The target was UPF0102 protein AUK58_02385 from Candidatus Moranbacteria.

Target sequence: MAKFFVQSLVGSLGEEIGCRYLREKGYKILTTNYCNTLGRRLGEIDIVAEKKKEIVFVEVKTRLGKKEDVIVPEANITKAKLHKLERIASCYLREKNCQTRTYYFDALAIIYDADIKKAFVRHLDHIFL

Starting antibody Fv, with heavy (HC) and light (LC) chains each numbered sequentially: VH: QVQLVESGPGLVQPSQSLSITCTVSGFPLDDFMYHWVRQSPGKGLEWLGVIRLYGLVQYNAAFISRLSITKDNSKSQVFFKMNSLQPNDTAVYYCDRREYNAPQFAYWGQGTLVTVSA VL: DVLMTQSPLSLPVSLGDQASISCRSSQTLSRSQSSRVLEWYLQKPGQSPKLLIYKTSIVFYGVPDRFSGSGSGTDFTLKISRVEAEDLGVYYCFQLYLAPRTFGGGTKLEIK

Folding the sequences together gives this model.
Amino acid sequence: MAKFFVQSLVGSLGEEIGCRYLREKGYKILTTNYCNTLGRRLGEIDIVAEKKKEIVFVEVKTRLGKKEDVIVPEANITKAKLHKLERIASCYLREKNCQTRTYYFDALAIIYDADIKKAFVRHLDHIFL
Amino acid sequence: QVQLVESGPGLVQPSQSLSITCTVSGFPLDDFMYHWVRQSPGKGLEWLGVIRLYGLVQYNAAFISRLSITKDNSKSQVFFKMNSLQPNDTAVYYCDRREYNAPQFAYWGQGTLVTVSA
Amino acid sequence: DVLMTQSPLSLPVSLGDQASISCRSSQTLSRSQSSRVLEWYLQKPGQSPKLLIYKTSIVFYGVPDRFSGSGSGTDFTLKISRVEAEDLGVYYCFQLYLAPRTFGGGTKLEIK
Repeated sequence: MAKFFVQSLVGSLGEEIGCRYLREKGYKILTTNYCNTLGRRLGEIDIVAEKKKEIVFVEVKTRLGKKEDVIVPEANITKAKLHKLERIASCYLREKNCQTRTYYFDALAIIYDADIKKAFVRHLDHIFL
Repeated sequence: QVQLVESGPGLVQPSQSLSITCTVSGFPLDDFMYHWVRQSPGKGLEWLGVIRLYGLVQYNAAFISRLSITKDNSKSQVFFKMNSLQPNDTAVYYCDRREYNAPQFAYWGQGTLVTVSA
Repeated sequence: DVLMTQSPLSLPVSLGDQASISCRSSQTLSRSQSSRVLEWYLQKPGQSPKLLIYKTSIVFYGVPDRFSGSGSGTDFTLKISRVEAEDLGVYYCFQLYLAPRTFGGGTKLEIK
């Protein structure tokens, strides 16, 4: 019970931090926690953002820790994760009638240091080439 | 063996549409993405667009108003359609299979020449 | 669009020479996963392009180890340590970072 609530708070905090980071970098947040509304549930996208009329689908990974824990960026993007993100992004573009727009997939790796109340963000752009 | 074969019309009249079929063998169609590239003496190699794993498409903005890429997994075919052809669209058109972030299996077809007459 | 400028446009060599081909982009190509967005192709007459190098420096399966690639940011280089007859043709660089994906104009490797 307590671990579930803590993980939920960290996830919500990470998405809030991610949105703030993206806004500071000039992105407009279009939606958060997007899920397809038609057909069977295919997955979710943490943040959908826009910059210079380009759509960016953003995966957020957040954990509690210290600045030095940010070392590994990754994206250990598995084939299964790639397939899930491609499916749900396709749904978004269709539902919003944005299929002609340029789009990219990004990741944010966030470490939140609760002791000093600071977040350390690593932004991996264009992770699916 | 992976094999991609483009099949197109050869000669097209101005303002007509071009349709090219890329037939893929050796692997399931939906495990990879498929790019279209053309090559002309005046403009060299041009990337035209890509169809991704689940039908998500990205087009080169210069062509987006007249280009459509689709696929049929049951036929192992990718379809390229471009409208309103003009003589400067004369080129060899290629389909190209790629994997995300790991192009170890990048395979090009032999290409098909499309000539747009005056 | 990202402009990919190759030099030289033509590179005459003798067999056994070292060859070096330059590719420069008009914009920095990815800062988060630098050098992963650049490829090199060889096209021989009457053939489609064939992949030689991907991720800037990784030699594709079946490509001889006399080929190497390097670079980052805006400047990328393909090198051939000892040119063989089968290496003759036109070399292209290709960036995958920004849409539209773009090729260089080509460098023709030919015998003097």

All structures were predicted, and every binding outcome was computed from their interfaces rather than measured.

## Trial 1: LC position 98

LC L98H left predicted affinity essentially unchanged. Leu98, in CDR-L3, only grazed target Tyr104 and His126, and histidine grazed Tyr104 alone. The starting design remained the parent.

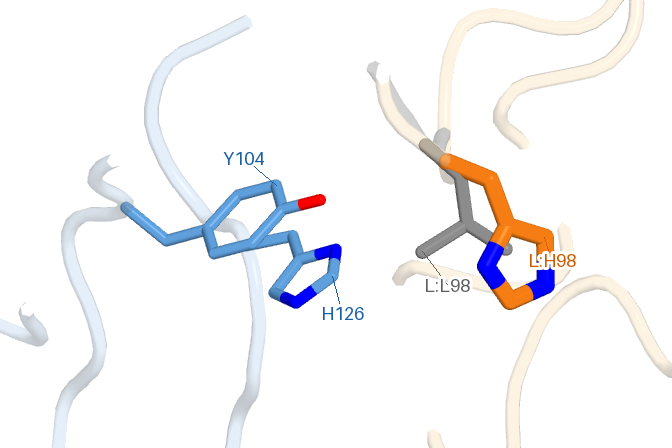
LC L98H beside target Tyr104 and His126, with the old side chain gray, the new one orange and target residues blue. The close-ups each come from a single predicted structure, whose polar contacts are dashed; the description keeps to bonds found in a majority of the models.

## Trial 2: HC position 101

With HC N101L, predicted affinity stayed level, and the parent was retained. Asn101, in CDR-H3, had hydrogen-bonded to the backbone of target Ile127 and Leu129. Leucine cannot make such bonds and merely brushed target Ile77 and Lys79, so they appeared dispensable.

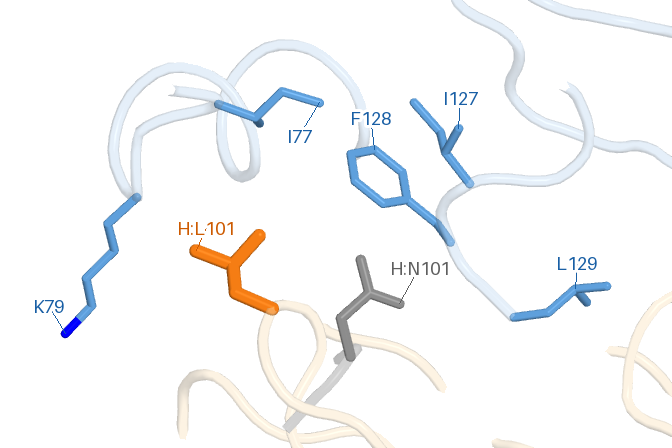
HC N101L with target Ile77, Lys79, Ile127 and Leu129.

## Trial 3: HC 33 and LC 37

HC M33I + LC V37M made no appreciable difference to predicted affinity and was not kept. HC Ile33 touched target Leu129 as lightly as methionine had, while LC Met37 lost valine's packing against it. Contacts also shifted in CDR-H2 and CDR-H3, without net benefit.

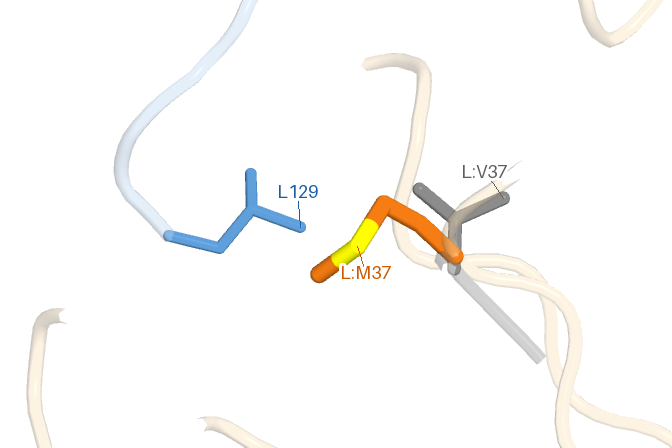
LC V37M with target Leu129.

## Trial 4: HC position 31

Predicted affinity was much the same after HC D31E, so the parent stood. Asp31, in CDR-H1, skimmed target Lys79 and His83. The longer glutamate preserved the charge but made only marginal contact with Lys79.

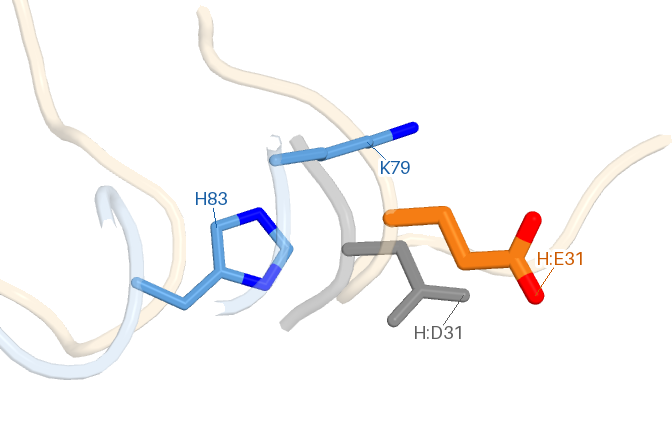
HC D31E with target Lys79 and His83.

## Trial 5: HC 52 and 101

HC R52K + HC N101L lowered predicted affinity and was discarded. Lys52 kept arginine's salt bridge to target Glu86, and Leu101 exchanged asparagine's backbone bonds for packing against target Lys79 and Leu82. However, HC Tyr54 lost its hydrogen bond to target His83, and HC Tyr100 its packing with target Phe128. Since N101L alone had been neutral, lysine or the combination was probably responsible.

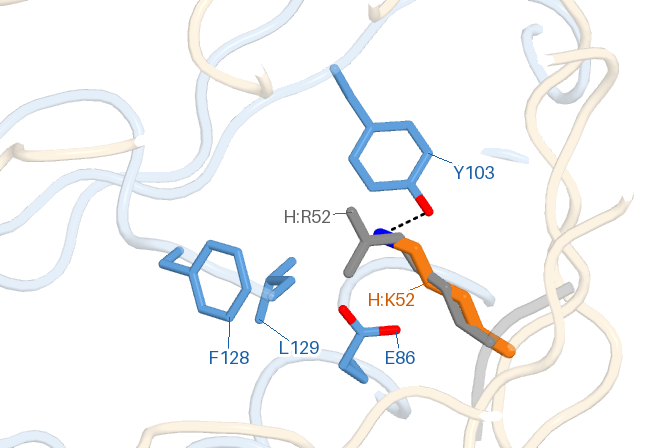
HC R52K with target Glu86, Tyr103, Phe128 and Leu129.

## Trial 6: HC position 52

HC R52L gave higher predicted affinity and became the parent. The salt bridge to target Glu86 gave way to packing against Glu86 and Phe128. Glu86 lost its contacts with HC Tyr100 but gained hydrogen bonds from the CDR-H2 backbone at Leu53, Tyr54 and Gly55. Backbone amides can cradle a carboxylate, so an uncharged residue at 52 plausibly freed Glu86 to settle into the loop while covering the aromatic surface nearby.

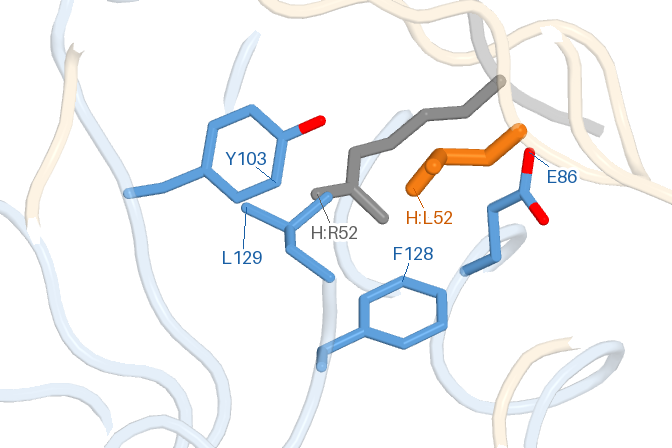
HC R52L with target Glu86, Tyr103, Phe128 and Leu129.

## Trial 7: HC 54 and 56

For HC Y54R + HC L56T, predicted affinity matched that of the parent, which was kept. Arg54 retained tyrosine's contacts with target His83, Glu86 and Arg87, but brought a like charge near Arg87. Thr56 added a hydrogen bond to Glu86 while giving up leucine's packing against target Ser90 and Tyr103. Gains and losses may have cancelled.

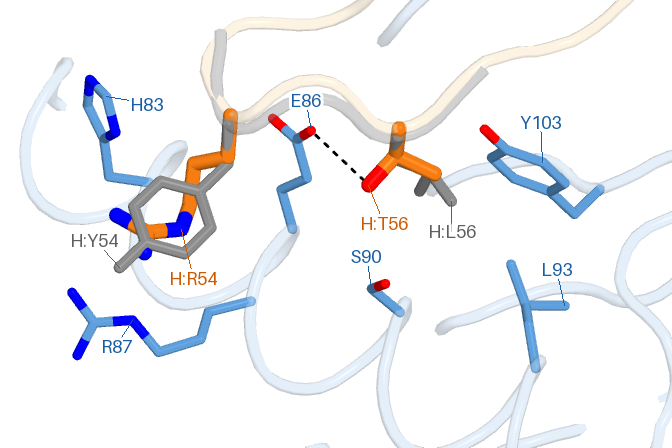
HC Y54R + HC L56T with target His83, Glu86, Arg87, Ser90 and Tyr103.

## Trial 8: LC 36 and 96

LC R36Y + LC L96W had little effect on predicted affinity and was set aside. Arg36, in CDR-L1, had hydrogen-bonded to the backbone of target Ile127, whereas tyrosine found no stable partner. The bulkier Trp96 packed against target Leu129, which leucine had only grazed, perhaps offsetting that loss.

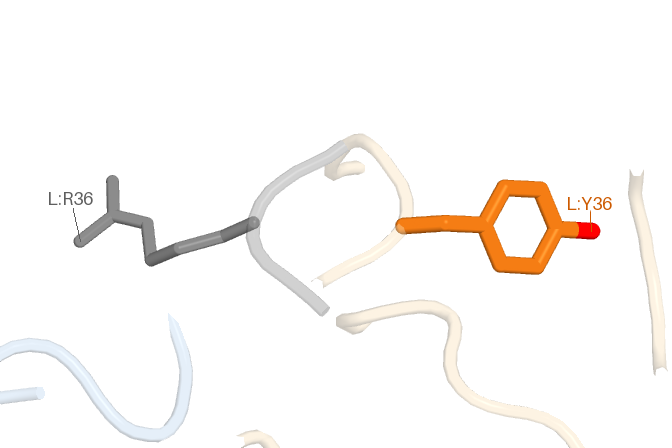
LC R36Y, with the old binder overlaid on the new pose and no target residue near enough to draw.

## Trial 9: LC position 99

Predicted affinity was higher with LC A99I, which was carried forward. Ala99, in CDR-L3, had offered only a backbone hydrogen bond to target Tyr104. Isoleucine kept that bond and packed against Thr102 and Tyr104 of the target. Its larger, branched side chain probably buried surface that alanine could not reach.

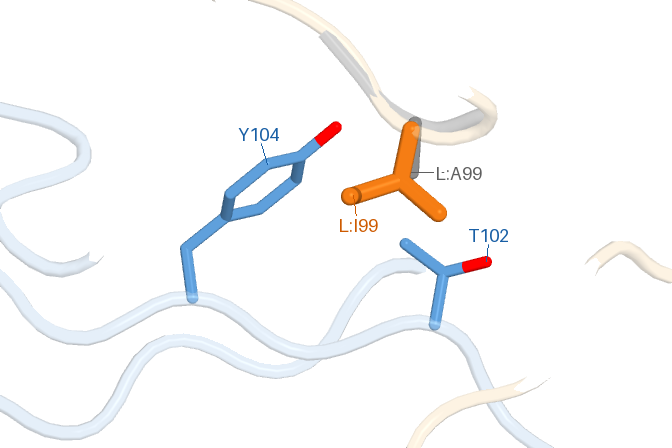
LC A99I with target Thr102 and Tyr104.

## Trial 10: LC position 32

LC S32G was neutral for predicted affinity, and serine was retained. Slight contact with target Arg122 was replaced by a backbone hydrogen bond to target Asp125. Elsewhere, LC Arg36 lost a salt bridge to target Glu74, possibly cancelling any gain.

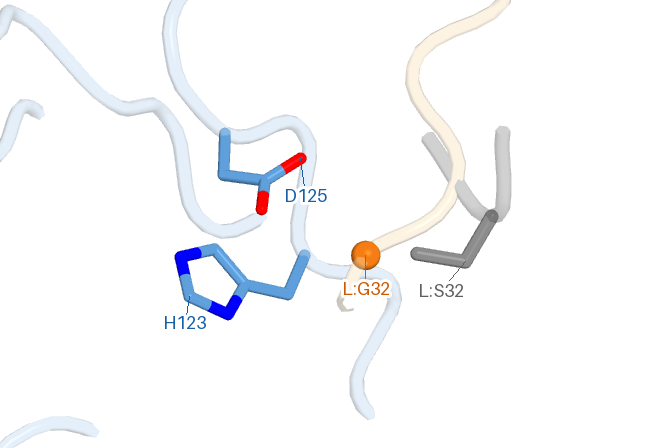
LC S32G, with the old binder overlaid on the new pose, beside target His123 and Asp125.

## Trial 11: HC position 32

No real change in predicted affinity followed HC F32Y, and the parent stayed. Neither ring made lasting contact with the target, so the added hydroxyl had no partner there.

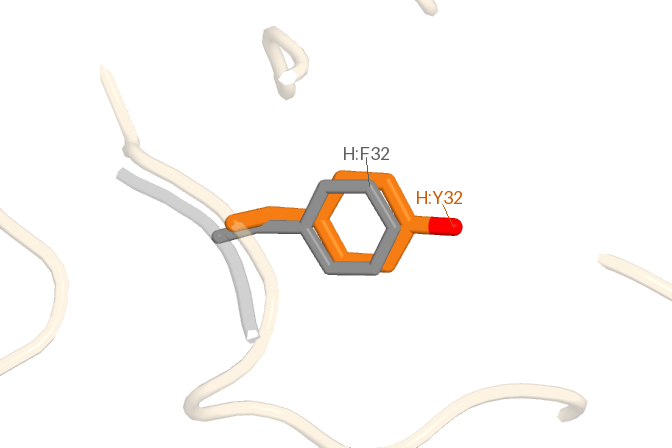
HC F32Y, with no target residue near enough to draw.

## Trial 12: HC 52 and 54

HC L52M + HC Y54A raised predicted affinity, and both mutations entered the parent. Leu52 had packed only against target Glu86 in the previous parent, whereas methionine also reached Leu82, Phe105 and Phe128. Ala54 lost tyrosine's contact with target Arg87 but kept the packing against His83 and Glu86 and the backbone bond to Glu86. HC Leu53 and Leu56 gained contacts with target Leu82 and Phe105, respectively. Flexible methionine and a smaller neighbor may have seated the loop more closely on this hydrophobic patch, although neither mutation was tested alone.

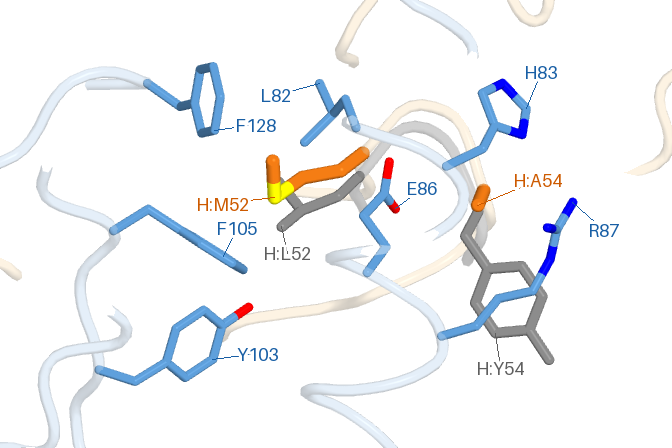
HC L52M + HC Y54A with target Leu82, His83, Glu86, Arg87, Phe105 and Phe128.

## Trial 13: HC 56 and LC 96

Predicted affinity was far lower with HC L56R + LC L96I, and the pair was rejected. HC Arg56 kept its contacts with target Glu86 and hydrogen-bonded to Tyr103, but lost leucine's packing against Ser90 and Phe105. A long, charged side chain may have fitted poorly beside these aromatic rings. LC Ile96, like leucine, scarcely met target Leu129.

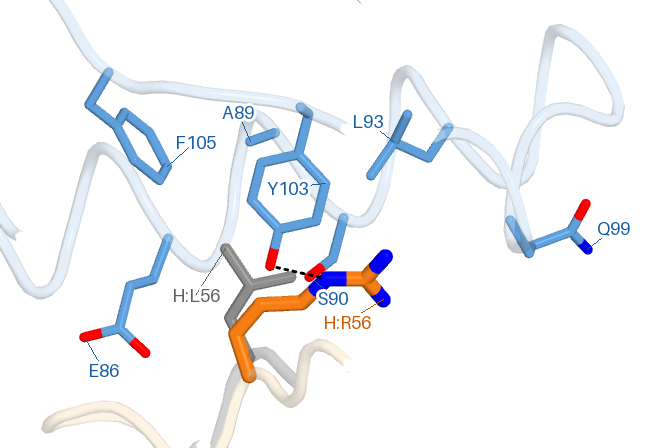
HC L56R with target Glu86, Ser90, Leu93, Tyr103 and Phe105.

## Trial 14: LC position 96

LC L96E left predicted affinity about where it was and was not adopted. Glutamate, like leucine, only brushed target Leu129, which may explain why a charge was tolerated. LC Arg31 lost its hydrogen bond to the Leu129 backbone without evident cost.

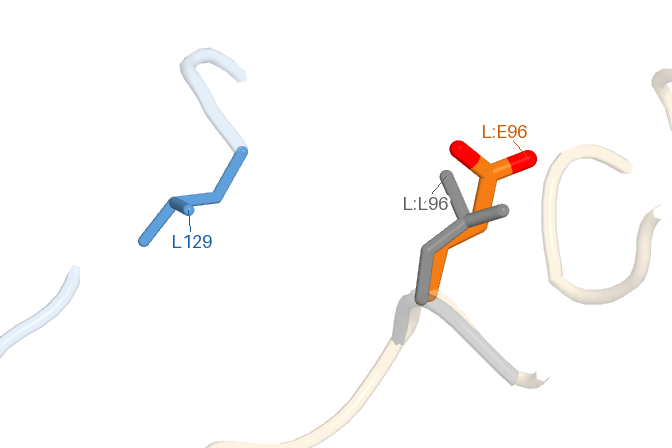
LC L96E with target Leu129.

## Trial 15: LC position 96

On its own, LC L96I did not shift predicted affinity, and the parent was retained. Contact with target Leu129 remained slight. This pointed to HC L56R as the likely cause of the large drop in trial 13.

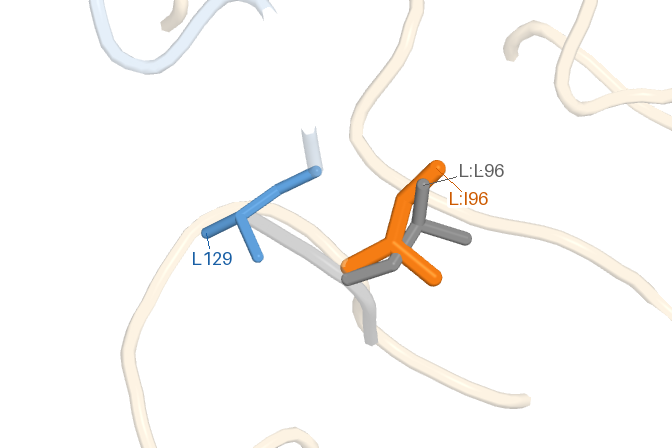
LC L96I with target Leu129.

## The resulting design

The best design came from trial 12 and differed from the start by HC R52M + HC Y54A + LC A99I. Its interface was confidently modelled, and its predicted affinity was far higher than that of the starting design.

Final sequence: VH: QVQLVESGPGLVQPSQSLSITCTVSGFPLDDFMYHWVRQSPGKGLEWLGVIMLAGLVQYNAAFISRLSITKDNSKSQVFFKMNSLQPNDTAVYYCDRREYNAPQFAYWGQGTLVTVSA VL: DVLMTQSPLSLPVSLGDQASISCRSSQTLSRSQSSRVLEWYLQKPGQSPKLLIYKTSIVFYGVPDRFSGSGSGTDFTLKISRVEAEDLGVYYCFQLYLIPRTFGGGTKLEIK

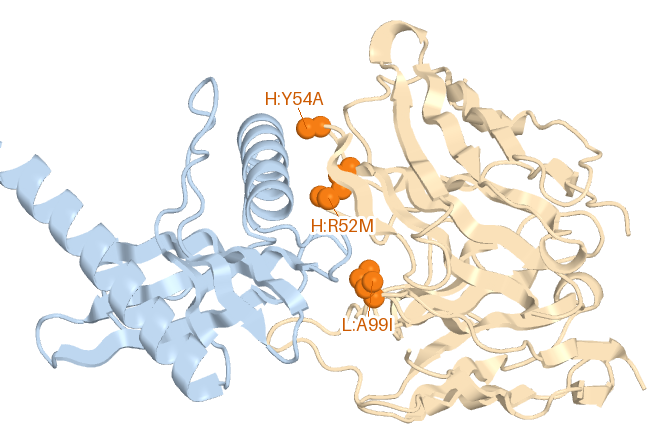
The final complex, with the target pale blue, the binder pale orange and the side chains that differ from the start as orange spheres.

The predictions favored an uncharged, hydrophobic residue at HC 52, against target Leu82, Phe105 and Phe128, with the backbone of HC 53 to 56 holding target Glu86. Methionine at HC 52 with alanine at HC 54 did best, alongside leucine at HC 56 covering target Tyr103 and Phe105. At LC 99, they favored isoleucine's hydrophobic bulk against target Thr102 and Tyr104. HC Tyr100 and LC Tyr97 also made extensive contacts but were never varied, while mutations at HC 31 and 32 and LC 32, 96 and 98 mattered little. The residues to avoid were positively charged ones at HC 52, even when paired with Glu86, and especially arginine at HC 56.